# Editing a nanobody against a peptidyl-prolyl isomerase

Target, a peptidyl-prolyl cis-trans isomerase from Actinomycetes: MENITVTGDFGRKPSLTFENTPSEELLVEVLNEGDGQVVEAGDTIHCHYLGQIFNGGVFDNSYDRGQALSFQIGVGMVIRGWDDGLVGQRVGSRVLLSIPPEYGYGARGVPQAGIGGTDTLVFVTDILGVA

Starting nanobody, numbered sequentially along the chain: QVQLVESGGALVQPGGSLRLSCAASGFTISSYDMRWYRQAPGKEREWVATINGYNGYTAYEDSVKGRFTISRDDARNTVYLQMNSLKPEDTAVYYCAKADSLIFPGDGYLSWGQGTQVTVSS

Every structure and binding outcome here is computed rather than measured.

1. The edit is Ile103 to Val in the binder's CDR3. The isoleucine lies against target Leu69, Phe71, Val78, Trp82 and Phe123, and pairs backbones with Ile79. The edit has essentially no effect on predicted binding, so the starting design remains the reference, the best design so far. Valine keeps the backbone bond and still reaches target Trp82 and Phe123, which suggests the extra carbon is dispensable.

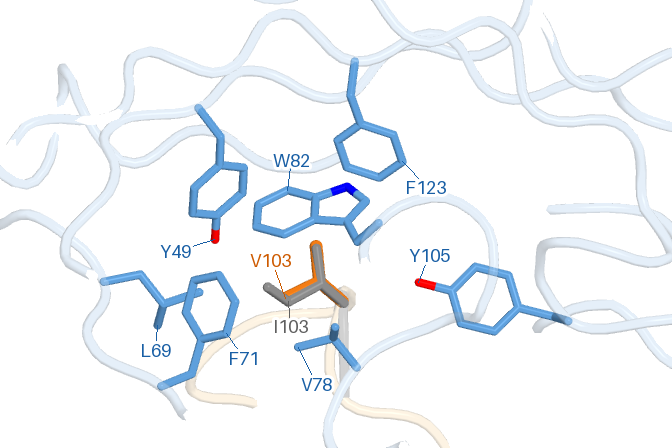
Ile103 to Val, with the old side chain gray, the new one orange, and target residues including Trp82 and Phe123 blue. Here and below, any dashes link polar atoms that lie close in one sampled model; the discussion ignores those that don't recur across predictions.

2. Tyr54 to Asn replaces a CDR2 residue that rests on target Phe59, Asp60 and Asn61 and hydrogen-bonds to Arg65 and the Asn61 backbone. Relative to the reference, the edit strengthens the predicted association and is carried forward. Asparagine touches target Val58, Phe59 and Asp60 and hydrogen-bonds to Asn61. A compact amide may suit this partly polar strand better than a bulky ring.

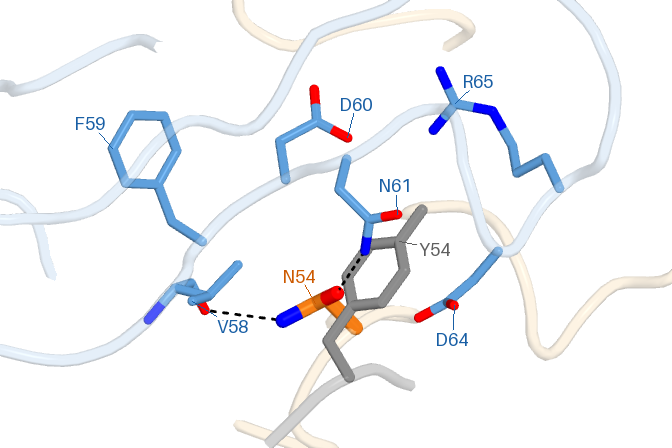
Tyr54 to Asn beside target Val58, Phe59, Asp60 and Asn61.

3. This mutant combines Asp33 to Ser in CDR1 with Asn52 to Arg and Asn54 to Tyr in CDR2. Binder Asp33 has no lasting contact, Asn52 hydrogen-bonds to the target's Phe59 backbone, and Asn54 to its Asn61. Predicted affinity falls far below that of the reference, which stands. The mutant cannot be placed reliably on the target, so no contacts explain the loss, although it does undo the favorable edit at position 54.

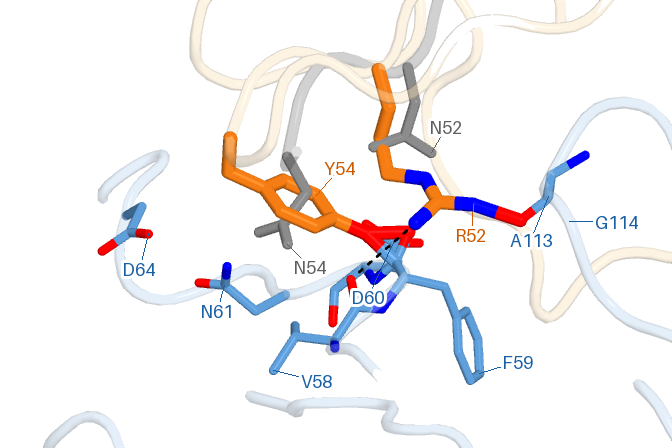
Asn54 to Tyr and Asn52 to Arg, with target Phe59, Asn61 and Ala113.

4. Ala59 to Thr in CDR2 joins Leu102 to Arg and Ile103 to Trp in CDR3. The alanine grazes target Pro111 and Gln112, the leucine leans on target Phe59, and the isoleucine occupies the hydrophobic pocket around target Trp82. The edits greatly weaken predicted binding and are dropped. No dependable model of the complex emerges. A charge and a large ring may fit this nonpolar region poorly, but neither is tested alone.

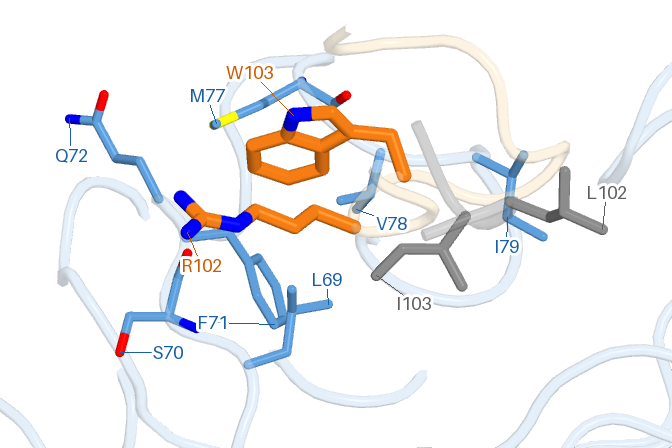
Ile103 to Trp and Leu102 to Arg, laid onto the earlier design's pose near target Leu69, Phe71 and Val78.

5. The edits are Tyr57 to Phe in CDR2, over target Ala113 and Gly114, and Pro105 to Arg in CDR3, against target Val78. Compared with the reference, the pair strengthens the modelled association, and both are kept. Phenylalanine preserves the ring's contacts. Arg105 still touches target Val78 and adds hydrogen bonds to the Met77 and Val78 backbones, while binder Asn55 settles against target Val58. Replacing proline supplies a backbone NH, a plausible benefit, though the two edits are not separated.

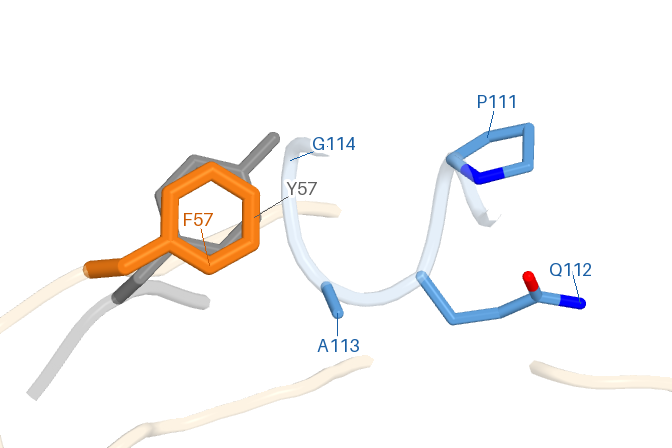
Tyr57 to Phe beside target Pro111, Gln112, Ala113 and Gly114.

6. Ser31 to Leu in CDR1 comes with Thr58 to Ile in CDR2 and Ile103 to Val. The serine contacts target Arg65, the threonine has no regular partner, and the isoleucine sits in the pocket. Predicted affinity improves, and this mutant becomes the reference. Leu31 lies along target Asp64 and Arg65, Ile58 stays off the interface, and binder Arg35 now meets target Gln112. Val103 was neutral alone, so the gain probably involves the other edits.

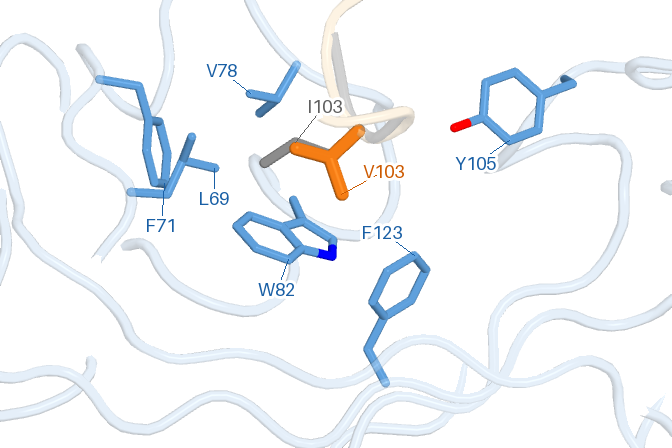
Ile103 to Val among target Leu69, Phe71, Trp82 and Phe123.

7. CDR3 receives Ser101 to Trp, Phe104 to Ile and Arg105 to Trp. The serine hydrogen-bonds to target Tyr49, the phenylalanine covers target Leu69, Phe71, Met77 and Val78, and the arginine bonds to the target loop's backbone. The edits weaken predicted binding and are not kept. Trp105 preserves the backbone bonds, but Trp101 touches target Tyr49 without bonding, and Ile104 reaches only target Met77. These losses may outweigh the tryptophans' added packing.

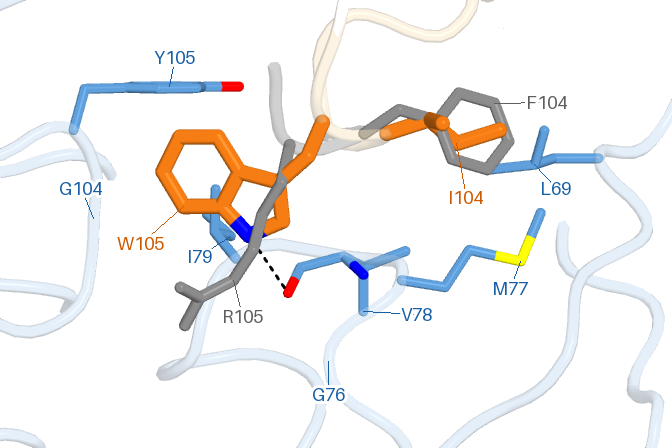
Arg105 to Trp and Phe104 to Ile near target Met77, Val78 and Ile79.

8. Asp107 to Glu lengthens a CDR3 side chain that has no persistent target contact. The predicted association stays about level with the reference, which is unchanged. Glutamate also finds no partner, consistent with a conservative edit outside the main interface.

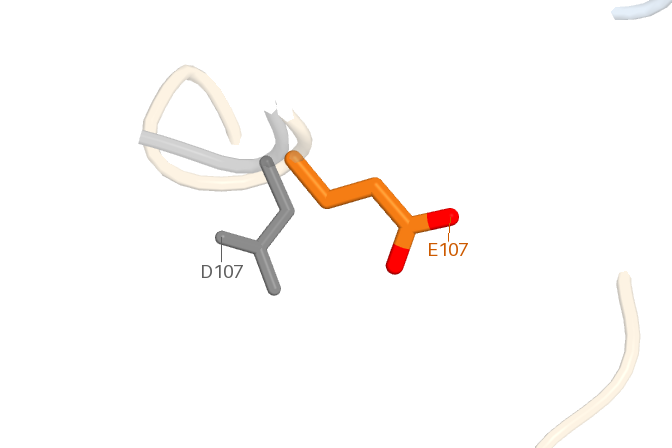
Asp107 to Glu, with no target residue close enough to draw.

9. This mutant carries Asp33 to Leu, Asn54 to Tyr and Arg105 to Gly. The aspartate skims target Ala113, the asparagine bonds to target Asn61, and the arginine holds target Met77 and Val78. Predicted affinity is greatly diminished, and the reference stands. Leu33 rests on target Ala113 and Tyr54 bonds to target Lys13 and Asn61, but Gly105 releases the loop and binder Leu102 loses its backbone bond to target Asp60. Flexible glycine may loosen CDR3, compounding the return of the less favored tyrosine.

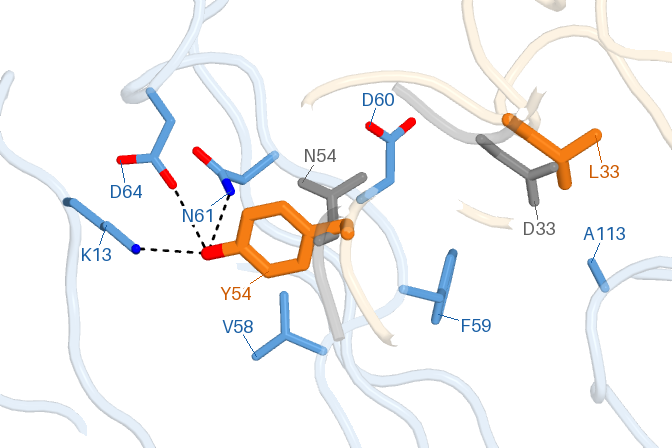
Asn54 to Tyr and Asp33 to Leu, with target Lys13, Asn61 and Ala113.

10. Leu31 to Glu changes the residue on target Asp64 and Arg65, while Asp100 to Ile changes a CDR3 residue that brushes target Tyr49, Asp60 and Arg65. The pair weakens predicted binding and is discarded. Glu31 keeps only target Arg65, Ile100 remains marginal, and binder Leu102 again loses its bond to target Asp60. Repulsion between glutamate and target Asp64 is one possible contributor.

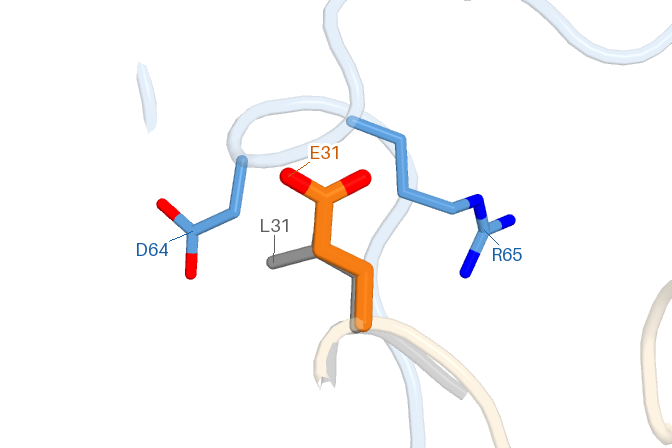
Leu31 to Glu beside target Asp64 and Arg65.

11. The edits are Asn52 to Gly, Ser101 to Leu and Leu102 to Ile. The asparagine hydrogen-bonds to the target's Phe59 backbone, the serine to target Tyr49, and the leucine's backbone to target Asp60 and Tyr105. Relative to the reference, the modelled association is far weaker, and none is kept. Of those bonds, only the one to target Tyr105 survives. Leu101 and Ile102 still pack against the target, suggesting that nonpolar contact cannot replace the lost bonds.

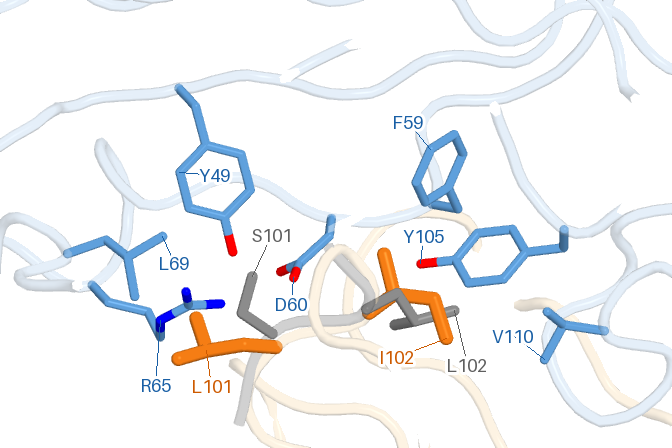
Leu102 to Ile and Ser101 to Leu near target Tyr49, Phe59 and Asp60.

12. Tyr109 to Arg alters a CDR3 residue in glancing contact with target Val110. Predicted affinity improves over the reference, and the edit is adopted. Arginine makes no stable contact itself, yet binder Leu102 gains packing with target Ala113, Val103 with target Tyr49, and the Phe104 backbone bonds to target Tyr105. The benefit therefore seems indirect, perhaps through better seating of the loop.

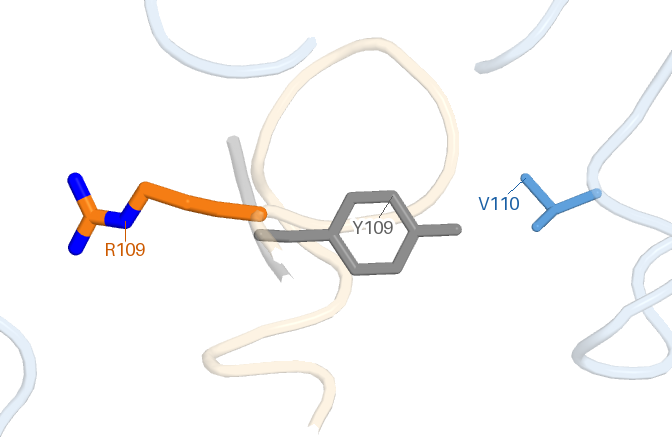
Tyr109 to Arg near target Val110.

13. Arg35 to Met in CDR1 accompanies Asp100 to Trp and Phe104 to Met. The arginine meets target Gln112, the aspartate lies at the interface's edge, and the phenylalanine spans target Leu69, Phe71, Met77 and Val78. The edits sharply weaken predicted binding, leaving the reference in place. Met35 loses contact, Trp100 hardly engages, and Met104 gives up target Val78 and the bond to target Tyr105. As in mutant 7, the missing aromatic ring may matter, but its effect is not isolated.

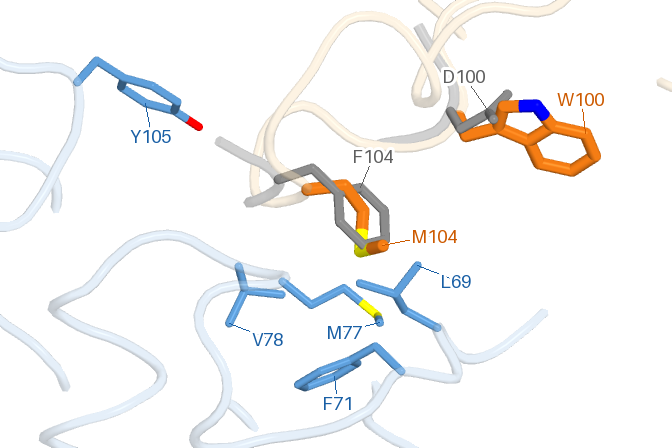
Phe104 to Met and Asp100 to Trp, with target Leu69, Phe71 and Met77.

14. Arg35 to Tyr and Asn52 to Met replace the binder's partners for target Gln112 and the Phe59 backbone, respectively. The predicted association is weaker than that of the reference, so both are dropped. Tyr35 only grazes target Gln112, and Met52 lies on target Phe59 and Ala113. Methionine cannot reproduce the amide's hydrogen bond, which may contribute alongside reduced packing by binder Asn55, Leu102 and Val103.

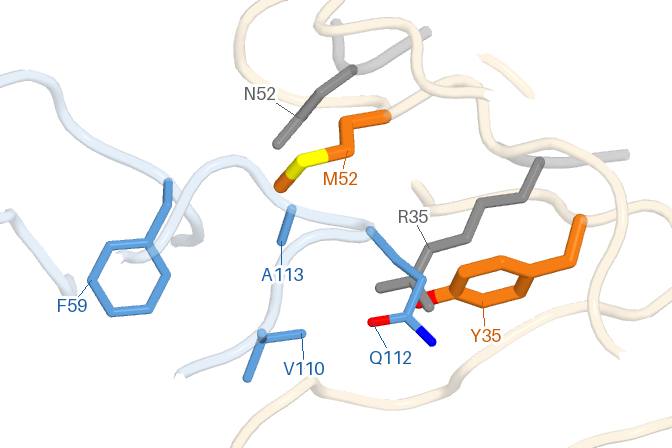
Asn52 to Met and Arg35 to Tyr near target Phe59, Gln112 and Ala113.

15. Asp107 to Glu is tried on the current reference, where the aspartate lightly touches target Val110 and Gln112. Predicted affinity is roughly retained, and the reference stays. Glutamate now reaches far enough to rest on target Gln112, but this peripheral contact apparently adds little.

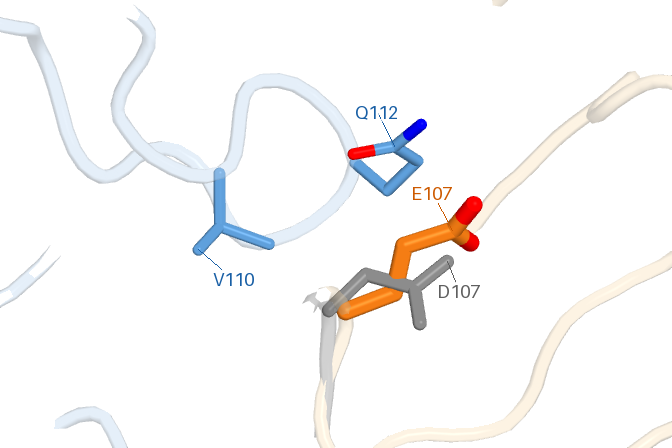
Asp107 to Glu beside target Val110 and Gln112.

16. Gly106 to Asp adds a side chain where CDR3 skirts target Tyr105 and Val110. The edit has no appreciable effect on predicted binding and is not carried forward. Aspartate finds no lasting partner, although binder Asp107 now packs against target Val110. The position seems to have room for a small charged group.

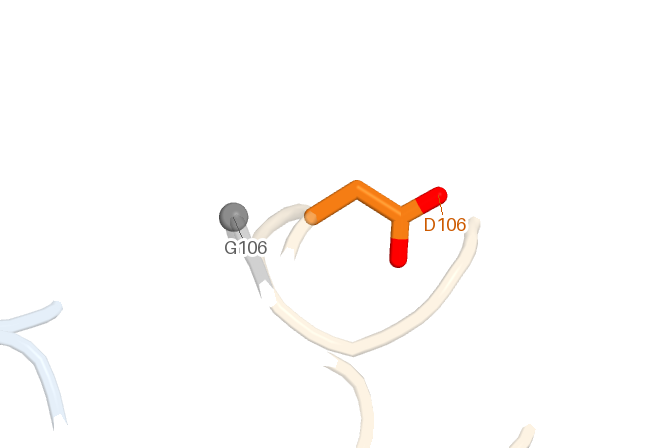
Gly106 to Asp, with no target residue near enough to show.

The best design is mutant 12, which is predicted to bind far better than the start and has a confidently modelled interface. It carries Ser31 to Leu, Tyr54 to Asn, Tyr57 to Phe, Thr58 to Ile, Ile103 to Val, Pro105 to Arg and Tyr109 to Arg.

Final sequence: QVQLVESGGALVQPGGSLRLSCAASGFTISLYDMRWYRQAPGKEREWVATINGNNGFIAYEDSVKGRFTISRDDARNTVYLQMNSLKPEDTAVYYCAKADSLVFRGDGRLSWGQGTQVTVSS

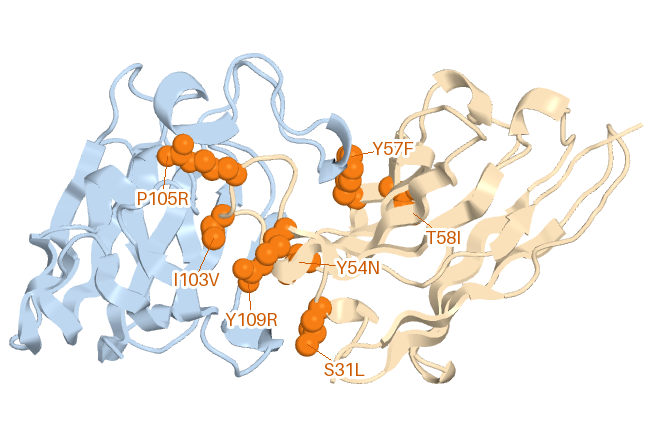
The whole final complex, with the target pale blue, the binder pale orange and side chains that differ from the start as orange spheres.

The predictions favor a binder whose CDR3 combines hydrophobic packing with backbone hydrogen bonds. Small, polar Ser101 bonds to target Tyr49 and Asp60, and Leu102 covers target Phe59. Either valine or isoleucine at 103 suits the pocket at target Trp82 and Phe123, while aromatic Phe104 spreads over the adjacent nonpolar patch. Arg105 holds the backbone of the target's Gly76 to Val78 loop and, in the final model, forms a salt bridge with target Asp83. Arginine is also preferred to tyrosine at binder position 109, despite lacking a steady contact.

Around this core, the models favor asparagines at binder positions 52 and 54 along the target strand at Phe59, a ring at 57 over target Ala113, and leucine at 31 beside target Arg65. Binder Arg35, Trp47 and Thr50 surround target Gln112. The edits tried at binder positions 106 and 107 are tolerated without gain.

The predictions disfavor tyrosine at binder position 54. On the less specific evidence of combined edits, they also argue against removing the polar side chains at 52 and 101, replacing Arg35 or Phe104, crowding 102 and 103 with charge or bulk, and placing glutamate at 31 or glycine at 105.